The target was a zinc ribbon domain-containing protein from Dubosiella newyorkensis, possibly one domain of it. The site combined loops near the N terminus with a helical region further along the chain, and the binder was an antibody Fv. All structures and binding effects were computed estimates, still in need of experimental confirmation.

Target sequence: MDALLESKEIRYCECCGMLLEYSIMSKTNEGEIDSRYCQWCFDNGSFVYQDFEQMLSFLISNMPREGMDEEESRKYYSDYLRNLPYWRNK

Starting design: VH: EVQLVESGGGLVKPGGSLKLSCTASGFTFSKHPMSWVRQTPEKRLEWVAFISGETGETYYPDTVKGRFTISRDNAENTLYLQMSSLKSEDTAIYYCARHHLDLMDYWGLGTTLTVSS VL: DIQMTQSPSSLSASLGGRVTITCKASQDIDRALAWYQHKPGKGPRLLIHYASSLEPGIPSRFSGSGSGRDYSFSISNLEPEDVATYYCLQEYINYSFGAGTKLELK

A model of the two together, with the target as the first chain:
């Protein structure tokens, strides 16, 4: 157990960009850890946010950058999300 | 305005210990993971510690694992780096850096540690 | 560990000119690469994230590109304030910096 915890790596959710802590990593239908997504984005074998606008609105509301108004935040996070693997080709 | 101010650097002999501090202001500290990154005399940048925001999960490269401990006091908006068993190769300017999602978007000015006989 | 090979180690260029810096990763990092500017006495400044996206407030004469293992960073219309050391950073798994490129003006 301790050796596995000491070899853990810093990874970010490929759908929303939030840190993947061990306790919040998503699981497959068989209960295996899926190290690509957090439990808020991928739940029980399916993605929670299937609409780009839903995820965009979530980040604007919950992860504001200092000094940005809503229009600036929307532009910033639209570009940010389009770089992430999940949204890149959708 | 986001500000990060490091302190606690100094001169230490090999094998010694030192604790660095970083005081944060201008943002909700507990929502942001934090890192310590150092610049060596050769001008190389090396990540040395990471701590998550609210849960306090910590991560280290092998070069410092077991010798360095990152911690935070979210009530005091302060990040720490406890260093022990210091070696000459630990001589560097130490920066604290804020993470916003996967980006290190704000850094302090640094504090200098010199490990010398 | 992911190693970043940054080149060149130093550059000397004229005002108004263009320079290009490269970073090669030891494995595919899926564009999880940032570029930083560092000046003595200051903390590093984030210029570009995810290979090509400019941070807010960064002039458009800075640009980045690349994918897989191979990434490039360019500065056009060089100005005196561009004198600095530039670093790439991979953020795919943990963090690894390139060795840096010191830019000087002729």
């Amino acid at each position: 157990m301790d050796a596995l915890l000491e070899s853990k790596e810093i990874r970010y959710c490929e759908c929303c960009g939030m840190l993947l802590e061990y306790s919040i990593m998503s699981k497959t239908n068989e209960g295996e850890i899926d190290s690509r997504y957090c439990q808020w984005c991928f739940d029980n074998g399916s993605f929670v946010y299937q609409d780009f606008e839903q995820m965009l609105s979530f980040l604007i509301s919950n992860m504001p950058r200092e000094g940005m108004d809503e229009e600036e935040s929307r532009k910033y996070y639209s570009d940010y999300l389009r770089n992430l693997p999940y949204w890149r080709n959708k | 305005e986001v500000q990060l101010v490091e302190s606690g650097g100094g001169l230490v002999k090999p094998g010694g210990s030192l604790k660095l501090s970083c005081t944060a202001s201008g943002f909700t500290f507990s929502k942001h993971p934090m890192s310590w990154v150092r610049q060596t005399p050769e001008k190389r940048l090396e990540w040395v510690a990471f701590i998550s925001g609210e849960t306090g999960e910590t991560y280290y490269p092998d070069t410092v694992k077991g010798r360095f401990t990152i911690s935070r006091d979210n009530a005091e908006n302060t990040l720490y780096l406890q260093m022990s068993s210091l070696k000459s190769e630990d001589t560097a300017i130490y920066y604290c850096a804020r993470h916003h999602l996967d980006l290190m978007d704000y850094w302090g000015l640094g504090t200098t540690l010199t490990v010398s006989s | 560990d992911i190693q970043m090979t940054q080149s060149p180690s130093s550059l000397s260029a004229s005002l108004g000119g263009r320079v290009t810096i490269t970073c090669k990763a030891s494995q595919d990092i899926d564009r999880a690469l940032a570029w930083y500017q560092h000046k003595p006495g200051k903390g590093p400044r984030l210029l570009i994230h995810y290979a090509s996206s400019l941070e807010p407030g960064i002039p458009s004469r800075f640009s980045g590109s690349g994918s897989g293992r191979d990434y490039s960073f360019s500065i056009s219309n060089l100005e005196p304030e561009d004198v600095a050391t530039y670093y790439c950073l991979q953020e795919y798994i943990n963090y690894s910096f390139g060795a840096g490129t010191k830019l000087e003006l002729k």

Numbering is sequential along each chain. Binder residues are marked heavy or light, and all others are the target's. The parent is the best design so far.

## Step 1

Heavy Glu57Asp shortened a residue lying against the like-charged Glu21, and heavy Thr58Glu replaced one grazing Lys8. Predicted engagement was essentially unchanged, and the parent stayed. Heavy Glu58 made a backbone hydrogen bond to Lys8, but heavy Asp57 presumably still repelled Glu21.

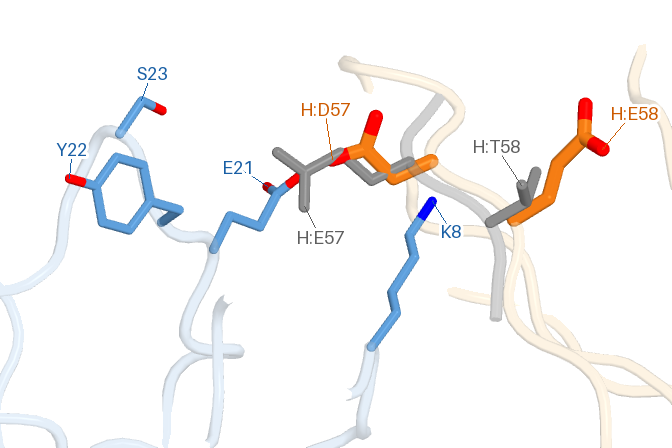
Heavy Glu57Asp and Thr58Glu near Lys8 and Glu21, with old side chains gray, new ones orange and target residues blue. In every panel, a dashed line is a polar contact in that particular model; the text counts only contacts that most of the models share.

## Step 2

Heavy Thr55Ala removed a hydroxyl bonded to Glu21, and heavy Arg98Lys altered a salt-bridge partner of Glu66. The pair appeared to be a non-event for modelled binding and was dropped. Lysine kept the bridge while alanine barely reached Glu21, suggesting that the hydroxyl was dispensable.

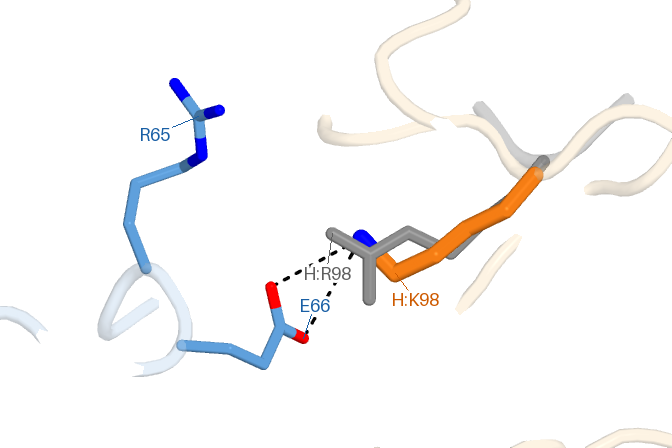
Heavy Arg98Lys beside Arg65 and Glu66.

## Step 3

Heavy Tyr59Trp enlarged a ring resting on Lys8, Glu9 and Ile10, and light Asp30Glu lengthened a residue paired with Arg88. The computed verdict was neutral, so neither was kept. The salt bridge survived, and tryptophan added contact with Leu19 and a hydrogen bond to the Glu9 backbone, without evident benefit.

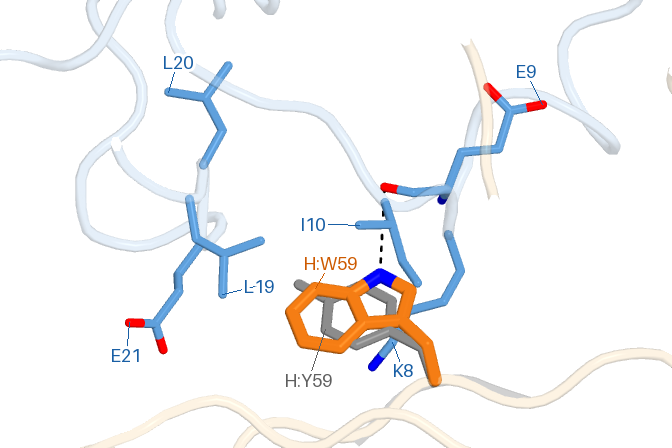
Heavy Tyr59Trp with Lys8, Glu9, Ile10 and Leu19.

## Step 4

Heavy Leu101Met changed a CDR-H3 residue touching Gly17, Met18, Met63 and Tyr80, while heavy Asp102Asn neutralized its neighbour against Tyr12 and Tyr80. The variant was expected to bind more tightly and became the parent. Methionine also reached Leu59 and Tyr77, plausibly filling this hydrophobic pocket better, and asparagine kept a hydrogen bond to Tyr80.

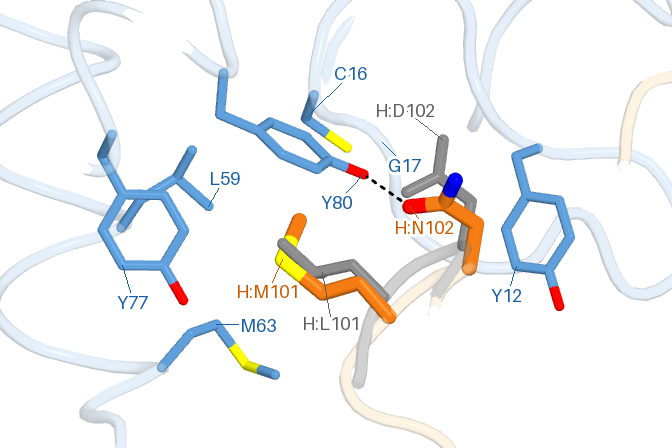
Heavy Leu101Met and Asp102Asn among Tyr12, Leu59, Met63, Tyr77 and Tyr80.

## Step 5

Heavy Tyr59Phe removed the hydroxyl from the ring on Lys8 through Ile10. Light Tyr95Asn replaced a residue packed on Ile10 and hydrogen-bonded to Tyr12. Predicted binding moved in neither direction, and the parent stood. Phenylalanine kept the packing and asparagine only brushed Ile10, so neither tyrosine seemed essential.

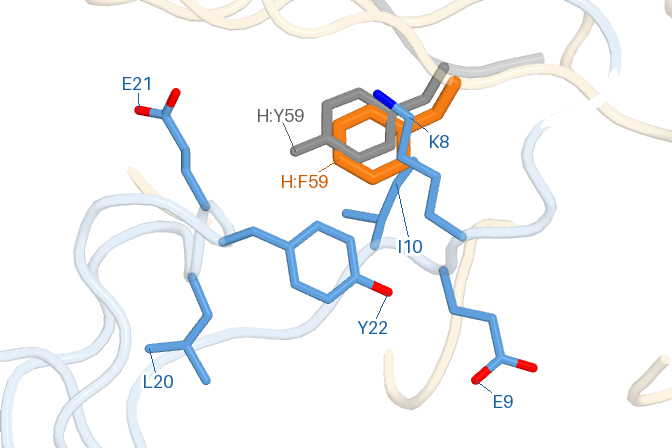
Heavy Tyr59Phe against Lys8, Glu9 and Ile10.

## Step 6

Heavy Ser52Gln replaced a hydrogen-bond partner of Glu21, heavy Met101Tyr put a ring in the pocket, and light Glu55Gln neutralized a residue paired with Arg65. Predicted engagement improved, and all three were carried forward. Heavy Gln52 bonded to the backbone of Leu19 and Leu20, and light Gln55 to Arg65. Heavy Tyr101 kept the pocket contacts and bonded to Asn62 and the Leu59 backbone. The added polar anchors may have helped, though no swap was isolated.

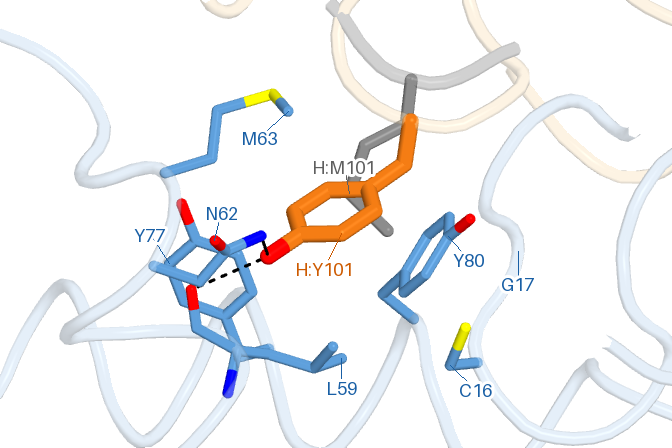
Heavy Met101Tyr among Leu59, Asn62, Met63, Tyr77 and Tyr80.

## Step 7

Heavy Thr55Ser trimmed a residue bonded to Glu21, and light Glu91Phe replaced an acid that scarcely met Tyr12. The pair was a gain for modelled binding and formed the new parent. Serine kept its bond, phenylalanine packed on Tyr12, and light Tyr50 gained a hydrogen bond to Tyr12. Better enclosure of that ring was a plausible cause.

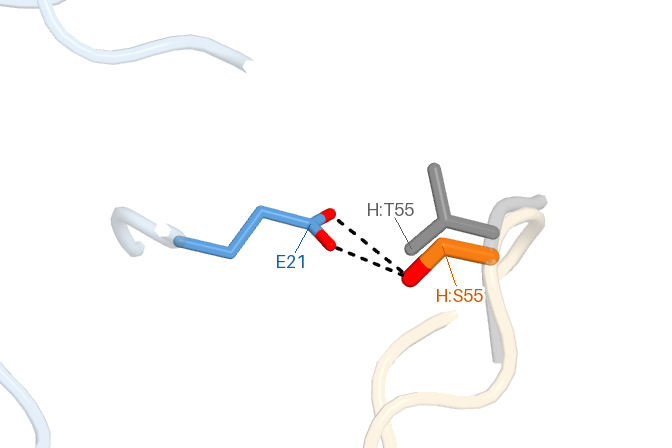
Heavy Thr55Ser beside Glu21.

## Step 8

Heavy Tyr101Leu shrank the pocket residue, heavy Asn102Ser shortened one touching Tyr12, Gly17 and Tyr80, and light Phe91Pro removed a ring from Tyr12. The computed verdict was a loss, and the parent stayed. Leucine lacked tyrosine's hydrogen bonds and its Tyr77 contact, and proline hardly reached Tyr12. Thinner packing probably outweighed serine's new bonds to Tyr80.

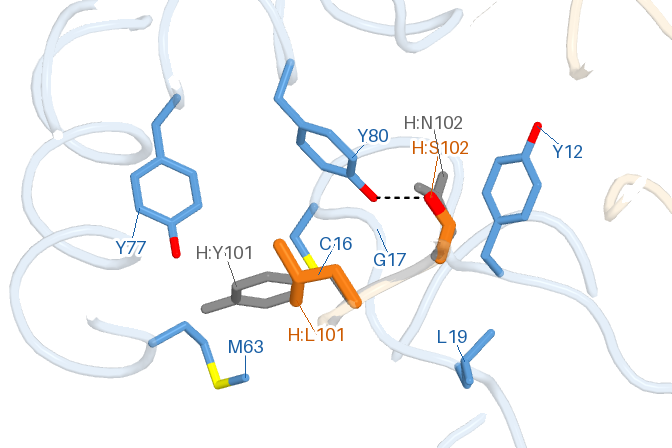
Heavy Tyr101Leu and Asn102Ser near Tyr12, Gly17, Tyr77 and Tyr80.

## Step 9

Heavy Asn102Lys lengthened a residue whose backbone bonded to Gly17, and light Tyr95Asp replaced a ring on Ile10. The variant was expected to bind far more weakly and was discarded. Lysine touched only Tyr12, and aspartate made no lasting contact. Since light Tyr95 had been expendable earlier, the long cation probably fitted poorly, although the new acid may also have hurt.

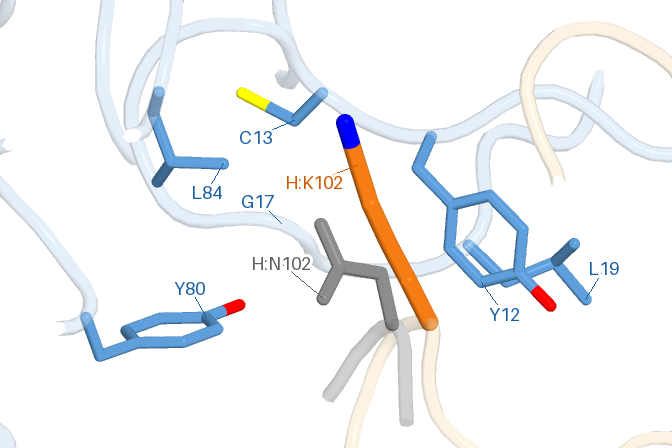
Heavy Asn102Lys near Tyr12, Gly17 and Tyr80.

## Step 10

Heavy Tyr59Leu replaced the ring on Ser7 through Ile10, heavy His100Tyr enlarged a residue packed on Met63 and Tyr77, and heavy Tyr101Ile changed the pocket residue. Predicted binding fell steeply, and all were rejected. Leucine lost Ser7, heavy Tyr100 packed on Arg65 instead, and isoleucine missed Leu59 and Asn62. Heavy Asn102 also lost its Gly17 bond, suggesting a poorly seated CDR-H3.

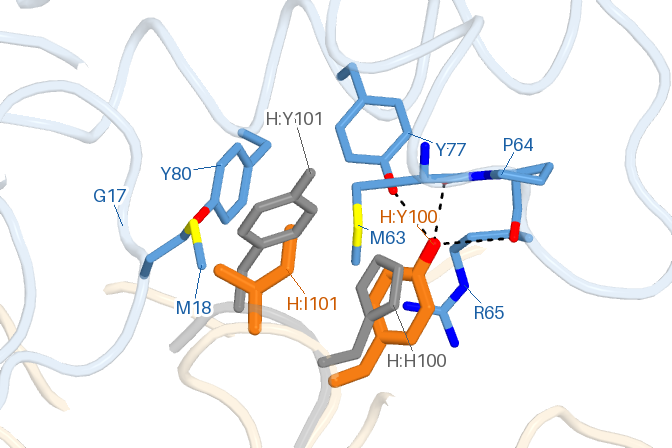
Heavy Tyr101Ile and His100Tyr near Met63, Arg65, Tyr77 and Tyr80.

## Step 11

Light Ile93Thr changed a residue on Glu9 and Arg11, and light Asn94Gly stripped the side chain from one bonded to Ile10. Predicted engagement was about the same, leaving the parent in place. Threonine made little contact, but glycine preserved the backbone pairing with Ile10, which perhaps mattered more than either side chain.

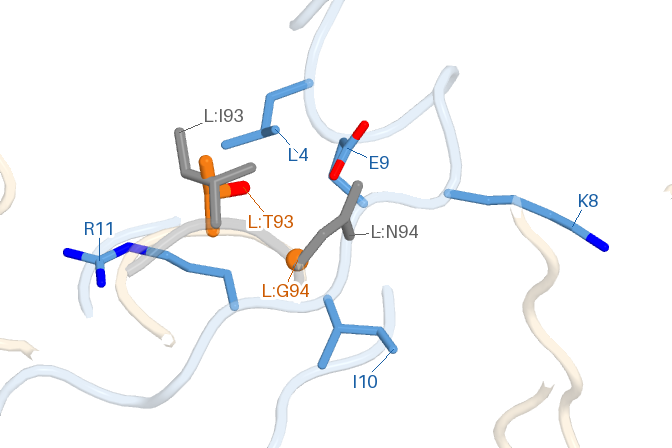
Light Ile93Thr and Asn94Gly along Glu9, Ile10 and Arg11.

## Step 12

Heavy Glu57Val removed the acid near Glu21, heavy Asn102Arg placed a cation by Tyr12, Gly17 and Tyr80, and light Tyr50Leu replaced a ring on Tyr12 and Asn83. Together they were a large loss for modelled binding and were dropped. Valine packed on Glu21, but arginine lost the Gly17 bond and Tyr80, and leucine left Tyr12 for Tyr80. Disruption around Tyr12 likely outweighed any relief of repulsion.

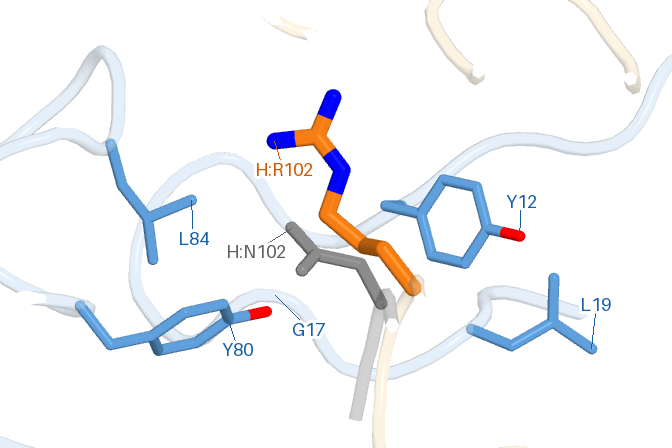
Heavy Asn102Arg near Tyr12, Gly17 and Tyr80.

## Step 13

Heavy Tyr101Thr shortened the pocket residue, and light Pro56Leu replaced one resting on Met68 and Tyr76. The computed verdict was unfavourable, so the parent remained. Threonine reached only Tyr80 and leucine only Met68. A largely vacated pocket was the likely cost.

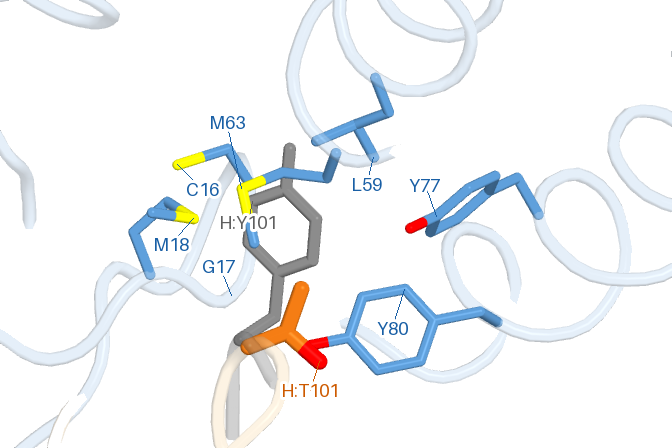
Heavy Tyr101Thr with Leu59, Met63, Tyr77 and Tyr80.

## Step 14

Heavy Gln52Ser shortened the residue bonded to Leu19 and Leu20, and light Tyr92Arg replaced one lying on Arg11. Weaker binding was expected, and neither was kept. Arginine formed a salt bridge with Glu14 but left Arg11, and serine lost both bonds to the backbone. The bridge apparently could not compensate.

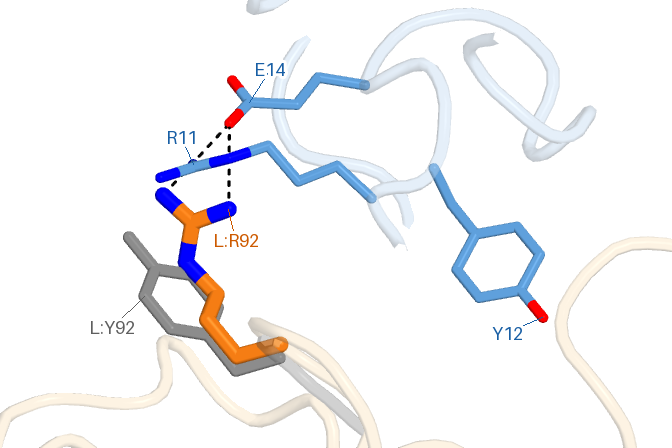
Light Tyr92Arg near Arg11, Tyr12 and Glu14.

## Step 15

Heavy Asn102Asp restored the acid by Tyr12, Gly17 and Tyr80, and light Arg31His removed a like charge near Arg88. Predicted binding stayed level, and the parent stood. Histidine only grazed Arg88, while aspartate kept asparagine's contacts and bonded to Tyr80. This hinted that methionine had supplied the gain in step 4.

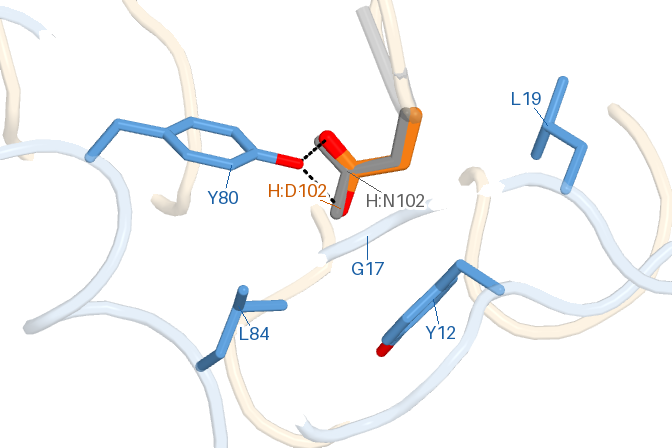
Heavy Asn102Asp among Tyr12, Gly17 and Tyr80.

## Step 16

Heavy Tyr101His put a smaller ring in the pocket, and light Ile93Lys changed the residue on Glu9 and Arg11. Predicted engagement was little changed, and the pair was set aside. Histidine kept most of the packing but lost Leu59 and Asn62, while lysine formed a salt bridge with Glu9. Either the effects cancelled or tyrosine's hydrogen bonds were not essential.

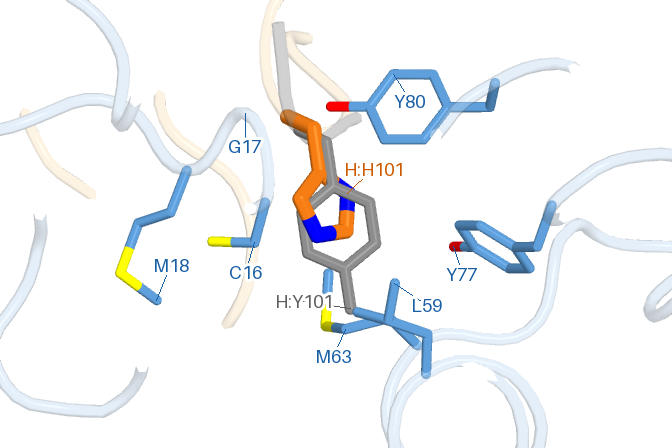
Heavy Tyr101His among Gly17, Met18, Met63, Tyr77 and Tyr80.

## Step 17

Heavy Gln52Ser removed the amide bonded to Leu19 and Leu20, heavy Tyr101Phe the hydroxyl in the pocket, and light Arg31Asn the charge near Arg88. This was a severe loss for modelled binding, and the parent was retained. Serine and asparagine barely met the target, and heavy Pro33 and His99 left Leu19. Phenylalanine made the same contacts as the tolerated histidine, so losing heavy Gln52, alone or together with the hydroxyl, was the likelier cause.

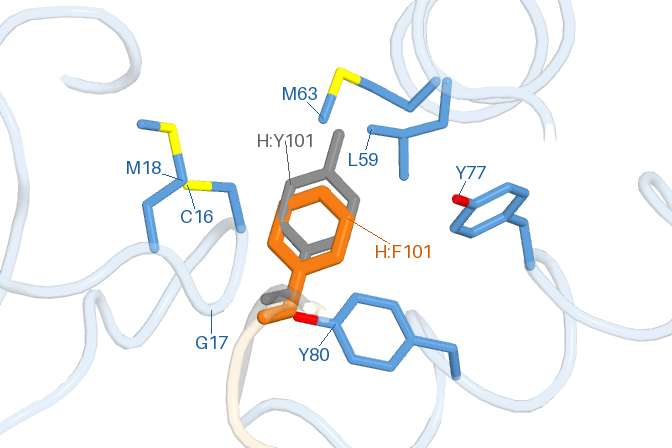
Heavy Tyr101Phe among Leu59, Met63, Tyr77 and Tyr80.

## The resulting design

The best design came from step 7 and was predicted, with a confidently modelled interface, to bind far better than the start. It carried heavy Ser52Gln, Thr55Ser, Leu101Tyr and Asp102Asn, with light Glu55Gln and Glu91Phe.

Final design: VH: EVQLVESGGGLVKPGGSLKLSCTASGFTFSKHPMSWVRQTPEKRLEWVAFIQGESGETYYPDTVKGRFTISRDNAENTLYLQMSSLKSEDTAIYYCARHHYNLMDYWGLGTTLTVSS VL: DIQMTQSPSSLSASLGGRVTITCKASQDIDRALAWYQHKPGKGPRLLIHYASSLQPGIPSRFSGSGSGRDYSFSISNLEPEDVATYYCLQFYINYSFGAGTKLELK

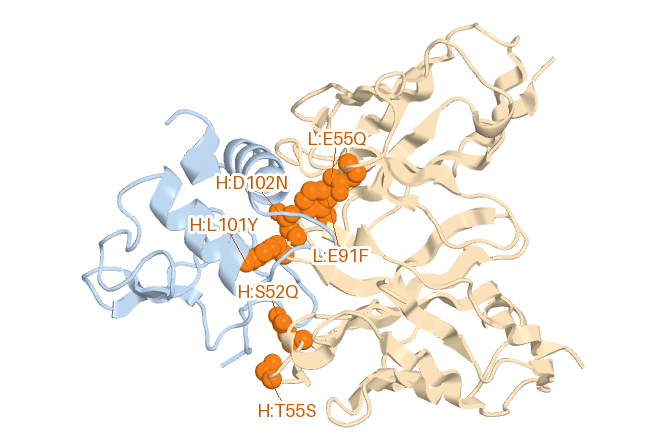
The whole final complex, with the target pale blue, the binder pale orange and side chains that differ from the start as orange spheres.

## What the predictions favoured

Because swaps came in groups, individual preferences remained inferences. The predictions favoured filling the pocket of Gly17, Met18, Leu59, Met63, Tyr77 and Tyr80 from heavy position 101, best with tyrosine, although histidine was tolerated. They also favoured glutamine at heavy 52 to reach the Leu19 and Leu20 backbone, compact asparagine or aspartate at heavy 102, and aromatic rings at light 50 and 91 around Tyr12. Heavy His100 on Met63 and Tyr77, the backbone pairing of light 94 with Ile10, and salt bridges to Arg65, Glu66 and Arg88 completed the interface.

Heavy 55 and 59 and light 93 accepted several side chains, and removing like charges brought no demonstrated benefit. The predictions argued against long cations at heavy 102, small or branched aliphatic residues at heavy 101, a return to serine at heavy 52, and stripping the rings from around Tyr12.